Q: The target is a LytR/AlgR family response regulator from Coriobacteriia, with this sequence: MKLSIQTDEDLTETEVLIRCVEVDEHIAAIVATLRIHDRRIVGKHDGTSVMVPAGDVLYFESVDRHTFAYTAGSVLEVTFSISDLAQRLEGSAFVYAAKGCLINLCRVTSLRPYVGGRLLALLDNGEEVVVSRRYAKDIKQCLGV

The starting design is a 63-residue minibinder: SNMEISIRVATGDPDKLLDNLYFVLNLLIAVLKVVQERGSPEEDVEIVKEGKRYIRRLIKEAQ

Backbone model:
């Protein structure tokens, strides 16, 4: 494969050109990820419905059968389960970190070893999320470590 | 692997710079997953990893 990345101060919008022999299911999955980046998440904050870009969510977590979306500025309660969110966000940068946790890999700045084959994922807001042993290999592979 | 990807990152607007860089990082994460699932050669995997490291460096510099 070939990969070229250039910065351009005069360009008004970021441009992506994918040249391939055939648009197969792998190429379609890449395109779907680009569309999911702009998707909105609806949740509640202090009883008020709010809408945020999915890319602003650092992680989702299930606590006592309630699902929460954690952003840099707020915590939203969402009506979908973790498994529902995983299905709806399939092909995105959201992956399982634990049974009750989806983490946004675009917001992970570092990984370090933790006890028992687990990892600590440092997010760009300074929070750390524990990655269970079950998902540690997949997250390393997605991040290329 | 037959795939060629060209990315031109719009960097002239400081209010959009981080969002543009995160968009590209998200794309490269998806590309890496595809390259690995296809069983592509290790040098193709490394090309994508280098692209991700470059974008992460630009994100750090923009913060």
């Amino acid at each position: 494969m070939k990969l070229s990345i250039q910065t351009d101060e005069d360009l008004t919008e970021t441009e992506v050109l994918i040249r391939c022999v055939e648009v197969d299911e792998h190429i379609a999955a890449i395109v779907a990820t680009l569309r999911i980046h702009d998707r909105r998440i609806v949740g509640k904050h202090d009883g008020t419905s709010v809408m945020v870009p999915a890319g602003d969510v650092l992680y989702f977590e299930s606590v006592d059968r309630h699902t929460f979306a954690y952003t840099a500025g707020s915590v939203l309660e969402v009506t979908f389960s973790i498994s529902d969110l995983a299905q709806r966000l399939e092909g995105s940068a959201f992956v399982y970190a634990a049974k009750g946790c989806l983490i946004n890999l675009c917001r992970v700045t570092s990984l370090r070893p933790y006890v028992g084959g687990r990892l600590l994922a440092l997010l760009d807001n300074g929070e750390e999320v524990v990655v269970s042993r079950r998902y540690a290999k997949d997250i390393k592979q997605c991040l290329g470590v | 692997s037959n795939m060629e990807i060209s990315i031109r990152v719009a960097t002239g607007d400081p209010d959009k710079l981080l969002d543009n860089l995160y968009f590209v990082l998200n794309l490269l994460i998806a590309v890496l997953k595809v390259v690995q699932e296809r069983g592509s050669p290790e040098e193709d995997v490394e090309i994508v990893k280098e692209g991700k490291r470059y974008i992460r460096r630009l994100i750090k510099e923009a913060q």

Where does it sit?

A: The binder's strand pairs with two target strands, around K2 to D8 and E15 to R19. Its helices cover hydrophobic target residues, including L3, I5, I30 and L34, and reach toward C106 and D124. All structures and binding effects here are computed, and only experiments could confirm them.

Q: Call the best design so far the template. Is its N26S mutant worth synthesizing for tighter binding?

A: Probably not; predicted binding is unchanged. N26, on the binder's first helix, rests against target C106. The smaller serine only grazes T33, H37 and C106, so that packing seems dispensable.

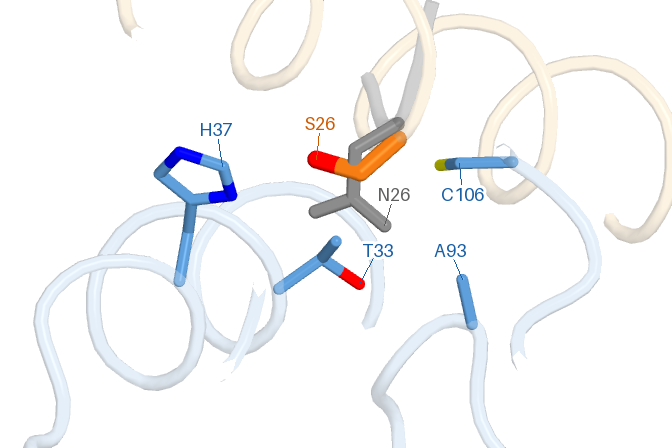
N26S, with the old side chain gray, the new one orange, and target T33, H37, A93 and C106 blue. These views use one predicted model apiece and draw its polar contacts as dashes; the discussion ignores those that don't recur across predictions.

Q: Is I5V/I47L tolerated without loss of affinity?

A: Yes, with predicted affinity unchanged, so the template stays. In the strand, valine keeps isoleucine's backbone hydrogen bonds to target K2 and S4 and its contact with L3. On the second helix, leucine reaches target M1 and K2 as well as L3, to no evident benefit.

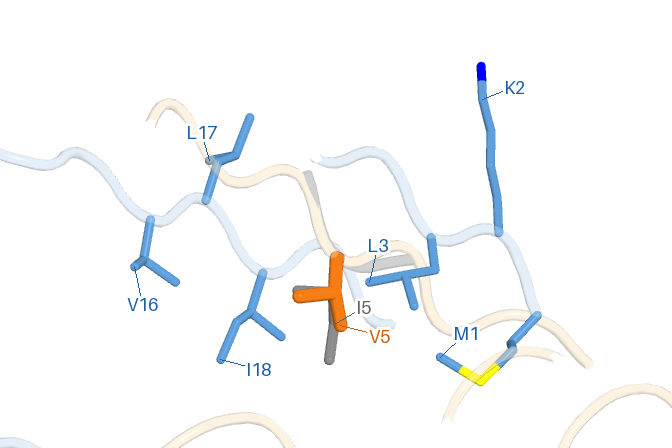
I5V beside target M1, K2, L3 and V16 to I18.

Q: Is Y22R/N26S worse at binding than the template?

A: No, it's predicted to be better, and becomes the template. Binder Y22 lies against target C106 and hydrogen-bonds to D124. Arginine makes a salt bridge with D124 and leans on target R107 despite their like charges. Since N26S alone changes little, the gain probably comes from arginine and its charge pairing.

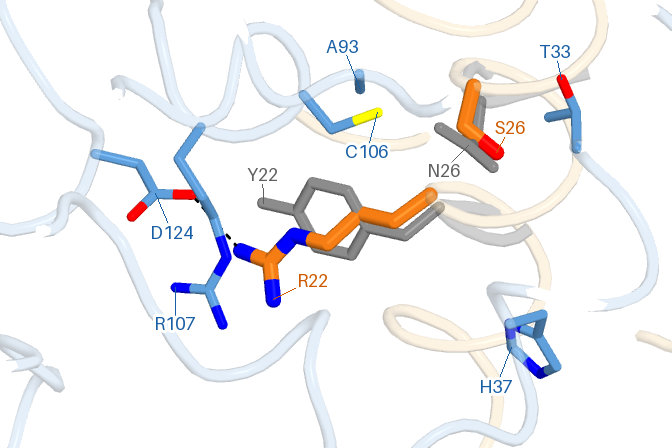
Y22R/N26S near target T33, C106, R107 and D124.

Q: What would you anticipate from L27H/R38I?

A: A large decline in predicted binding. Binder L27 nestles against target V16 and L34; histidine shifts toward H37 and hydrogen-bonds to D38, leaving V16. Isoleucine at 38 still touches target H26 but loses arginine's salt bridge to D24. Either a polar ring in a greasy patch or the lost charge pair could be responsible.

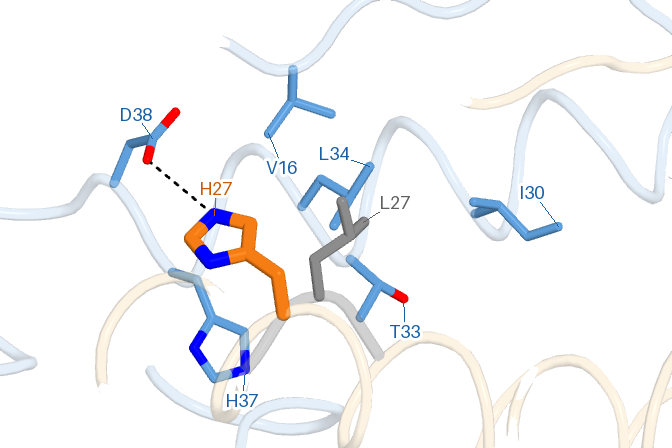
L27H among target V16, L34, H37 and D38.

Q: Would Q36M/D44N bind less well than the template?

A: Yes, less well, by prediction. Methionine lies against target Q141, which glutamine only brushes in this template. Asparagine stays beside target M1 but loses aspartate's hydrogen bond to its backbone. That loss may matter, though the two edits can't be separated.

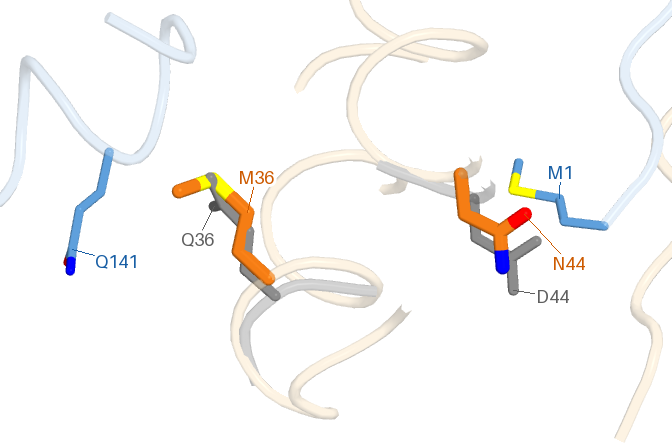
Q36M/D44N with target Q141 and M1.

Q: Is L27W/D44N worth making for tighter binding?

A: No, it's expected to bind worse. Tryptophan keeps leucine's partners and adds target I18, I30, T33 and H37, but binder F23, L28 and V34 each lose a contact, suggesting crowding. D44N again removes the bond to target M1, so either edit could be at fault.

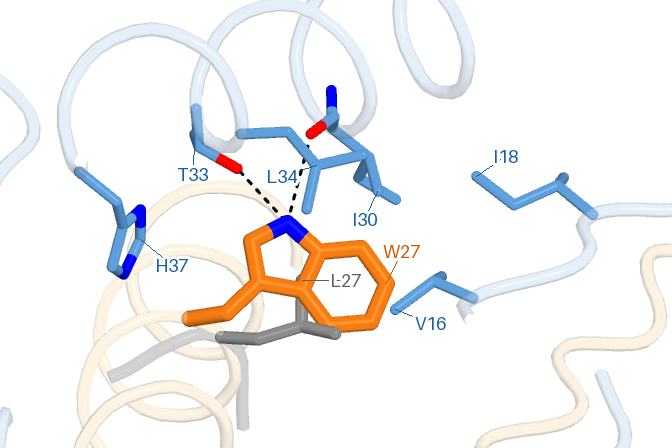
L27W among target V16, I18, I30, T33, L34 and H37.

Q: Does affinity survive V9I/F23L?

A: Yes, predicted affinity even improves, and both edits carry forward. Isoleucine keeps valine's backbone bonds to target Q6 and D8, and its larger side chain reaches target I5. Leucine gives up phenylalanine's contacts with target T14 and V16 while keeping L34 and H37. Binder D19 also gains a hydrogen bond to H37. A snugger fit is plausible, but neither edit can claim it alone.

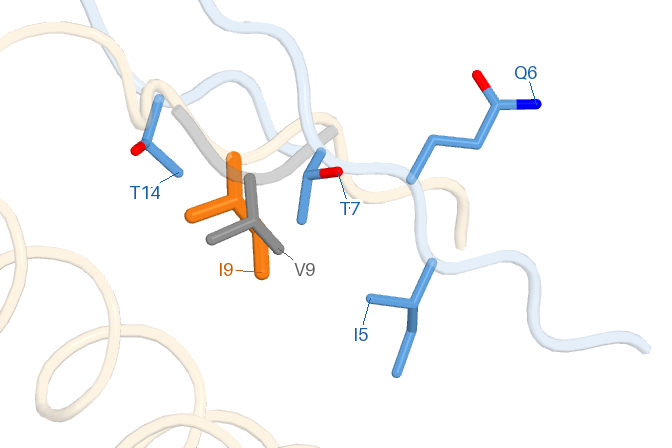
V9I beside target I5, Q6, T7 and T14.

Q: Is the K52M mutant a worse binder than this template?

A: No, it's modelled as better, and is the new template. On the second helix, lysine hydrogen-bonds to the backbone of target L143. Methionine packs against that leucine instead, while binder R56 takes over the backbone bond. The interface thus appears to gain hydrophobic contact without sacrificing the polar one.

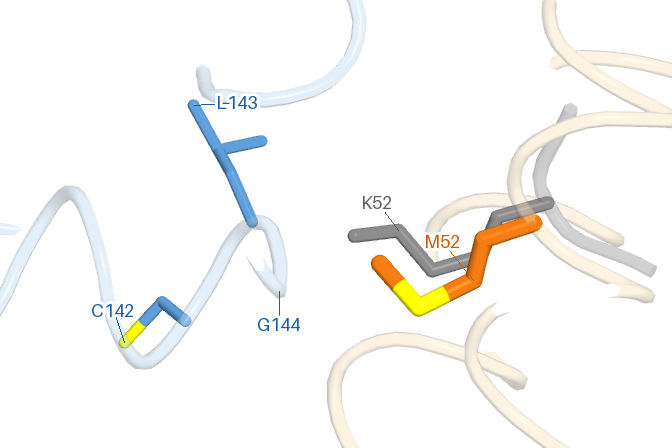
K52M beside target C142, L143 and G144.

Q: What should I expect from S6N/I47L?

A: Essentially no change in computed binding. Position 6 pairs with target L17 through its backbone, which asparagine does just as serine does. Leucine again adds target M1 and K2 to the L3 contact without paying off.

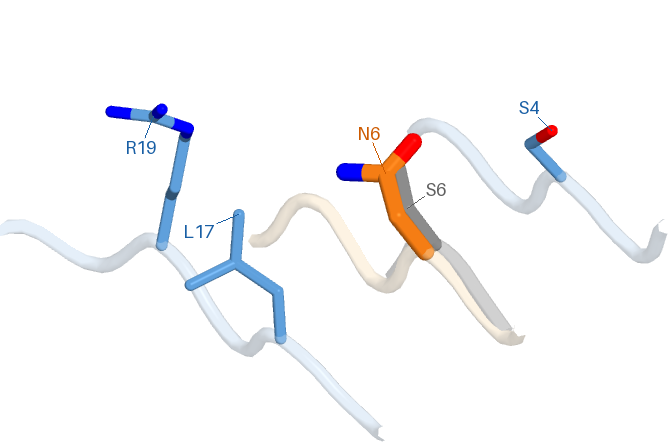
S6N near target S4, L17 and R19.

Q: Would S6R/A10G weaken binding?

A: No, it's predicted to bind about as well. Arginine adds packing against target L17 but approaches the positive R19. Glycine keeps the backbone bond to target T14 while losing alanine's contacts with L11 and E13, and the following binder loop gains backbone bonds to L11. Gains and losses may cancel.

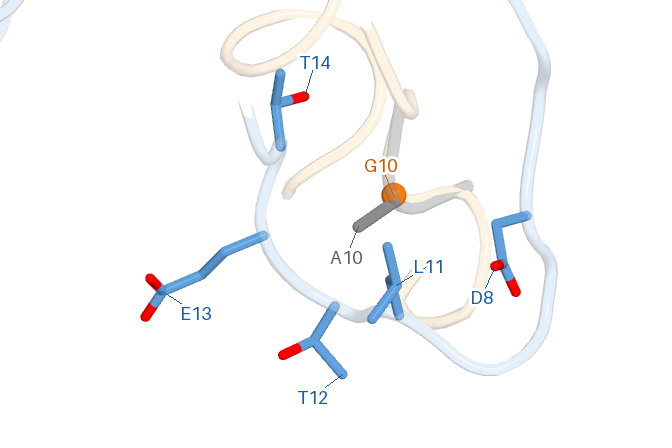
A10G near target D8 and L11 to T14.

Q: Is L58I worth synthesizing to gain affinity?

A: Probably not; modelled binding looks the same. Leucine only skims target T7, and isoleucine has no consistent target contact, so little seems at stake.

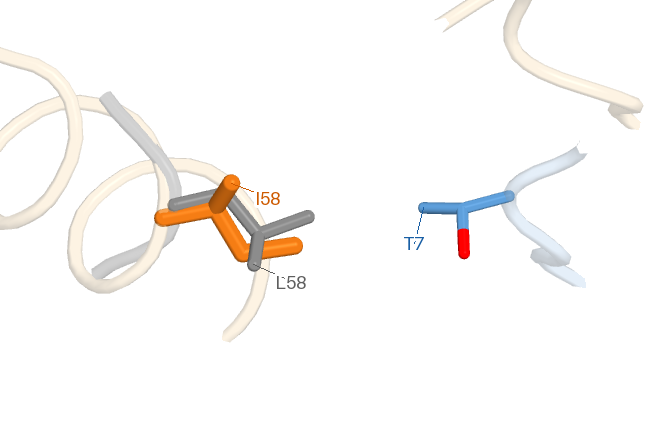
L58I with target T7.

Q: Is I9Y/Q63M tolerated?

A: No, predicted affinity falls sharply. Tyrosine retains the backbone pairing and spreads from target I5 onto Q6 and T7, while binder R8 loses touch with target L11. At the binder's end, methionine replaces glutamine's hydrogen bond to target D124 with simple packing. The ring may be too bulky, or the aspartate may miss its polar partner.

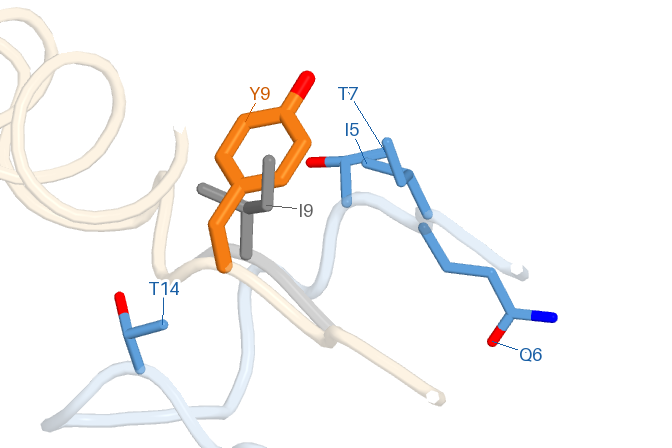
I9Y beside target I5, Q6, T7 and T14.

Q: Is M3F worse than the template?

A: No, they're comparable in the predictions. Methionine touches target I27; phenylalanine adds M1, C20 and I30 and keeps the backbone bond to K2. The contacts don't explain why the extra packing brings nothing.

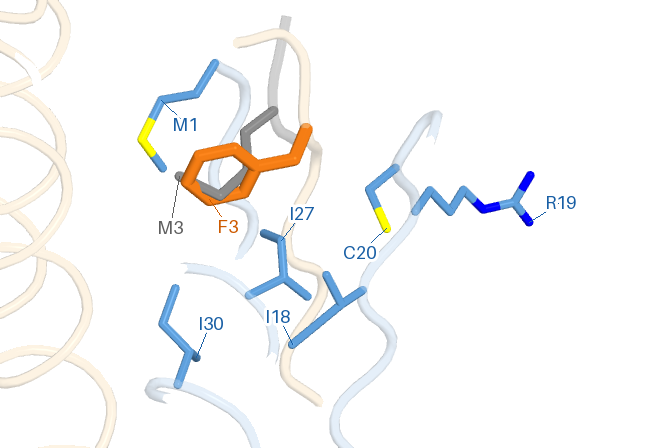
M3F among target M1, C20, I27 and I30.

Q: What would you anticipate from I5V alone?

A: Essentially no predicted change. The shorter side chain loses target M1 but keeps L3 and the backbone bonds to K2 and S4, which apparently suffice.

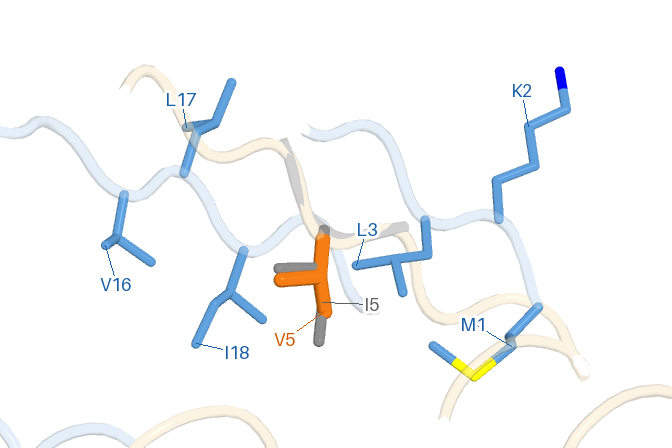
I5V near target M1, K2, L3 and V16.

Q: Would A10P bind less well?

A: No, about as well, going by the prediction. Proline has no amide hydrogen, and alanine's backbone bond to target T14 disappears. Broader packing along target L11 to T14 may compensate.

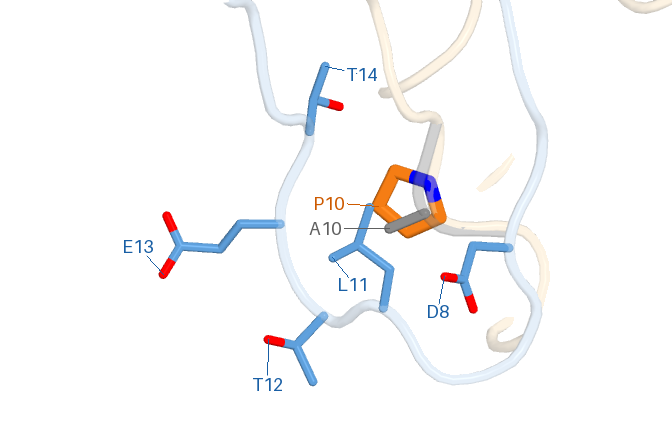
A10P beside target L11, T12, E13 and T14.

Q: Is S26T/D44E worth making for a tighter binder?

A: Probably not; expected binding is about level. Threonine hydrogen-bonds to target H37, where serine has only glancing contacts nearby, but binder D19 loses its own bond to H37, perhaps an even trade. Glutamate preserves aspartate's bond to the backbone of target M1.

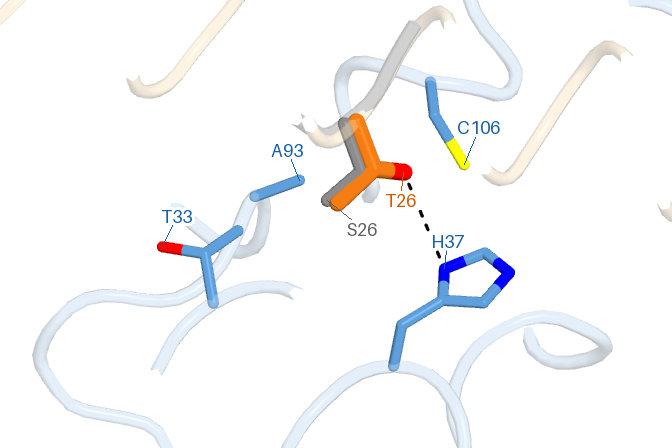
S26T near target T33, H37, A93 and C106.

Q: Which design comes out best?

A: The one carrying V9I/Y22R/F23L/N26S/K52M, with a confidently modelled interface and far better predicted binding than the start: SNMEISIRIATGDPDKLLDNLRLVLSLLIAVLKVVQERGSPEEDVEIVKEGMRYIRRLIKEAQ

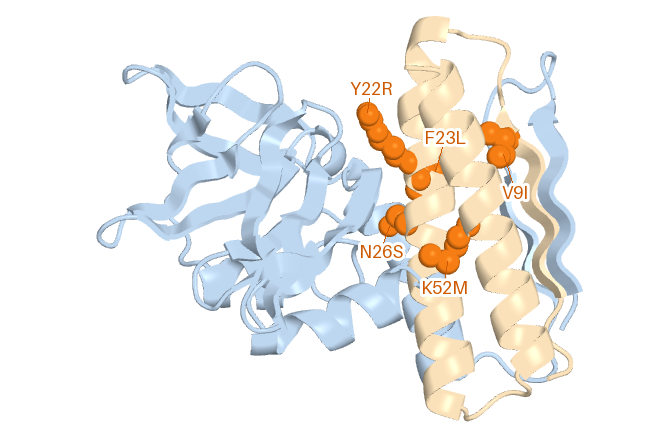
The final complex, target pale blue and binder pale orange, with side chains changed from the start as orange spheres.

Q: So what does this target want from a binder?

A: The predictions favor a strand, roughly binder positions 3 to 11, that pairs its backbone with both target strands, backed by hydrophobic helices. They favor arginine at 22 opposite target D124, methionine at 52 against target L143, and, as a pair, the medium-sized aliphatics isoleucine at 9 and leucine at 23. The substitutions at binder positions 3, 5, 6, 10, 26, 47 and 58 suggest some freedom there.

They also favor keeping leucine at 27 against target V16, I30 and L34, along with polar partners: arginine at 38 for target D24, an acidic residue at 44 for the M1 backbone, and glutamine at 63 for D124. Avoid removing those partners or placing rings at 9 or 27, though these cautions all come from double mutants. Extra contacts alone do not ensure better predicted binding.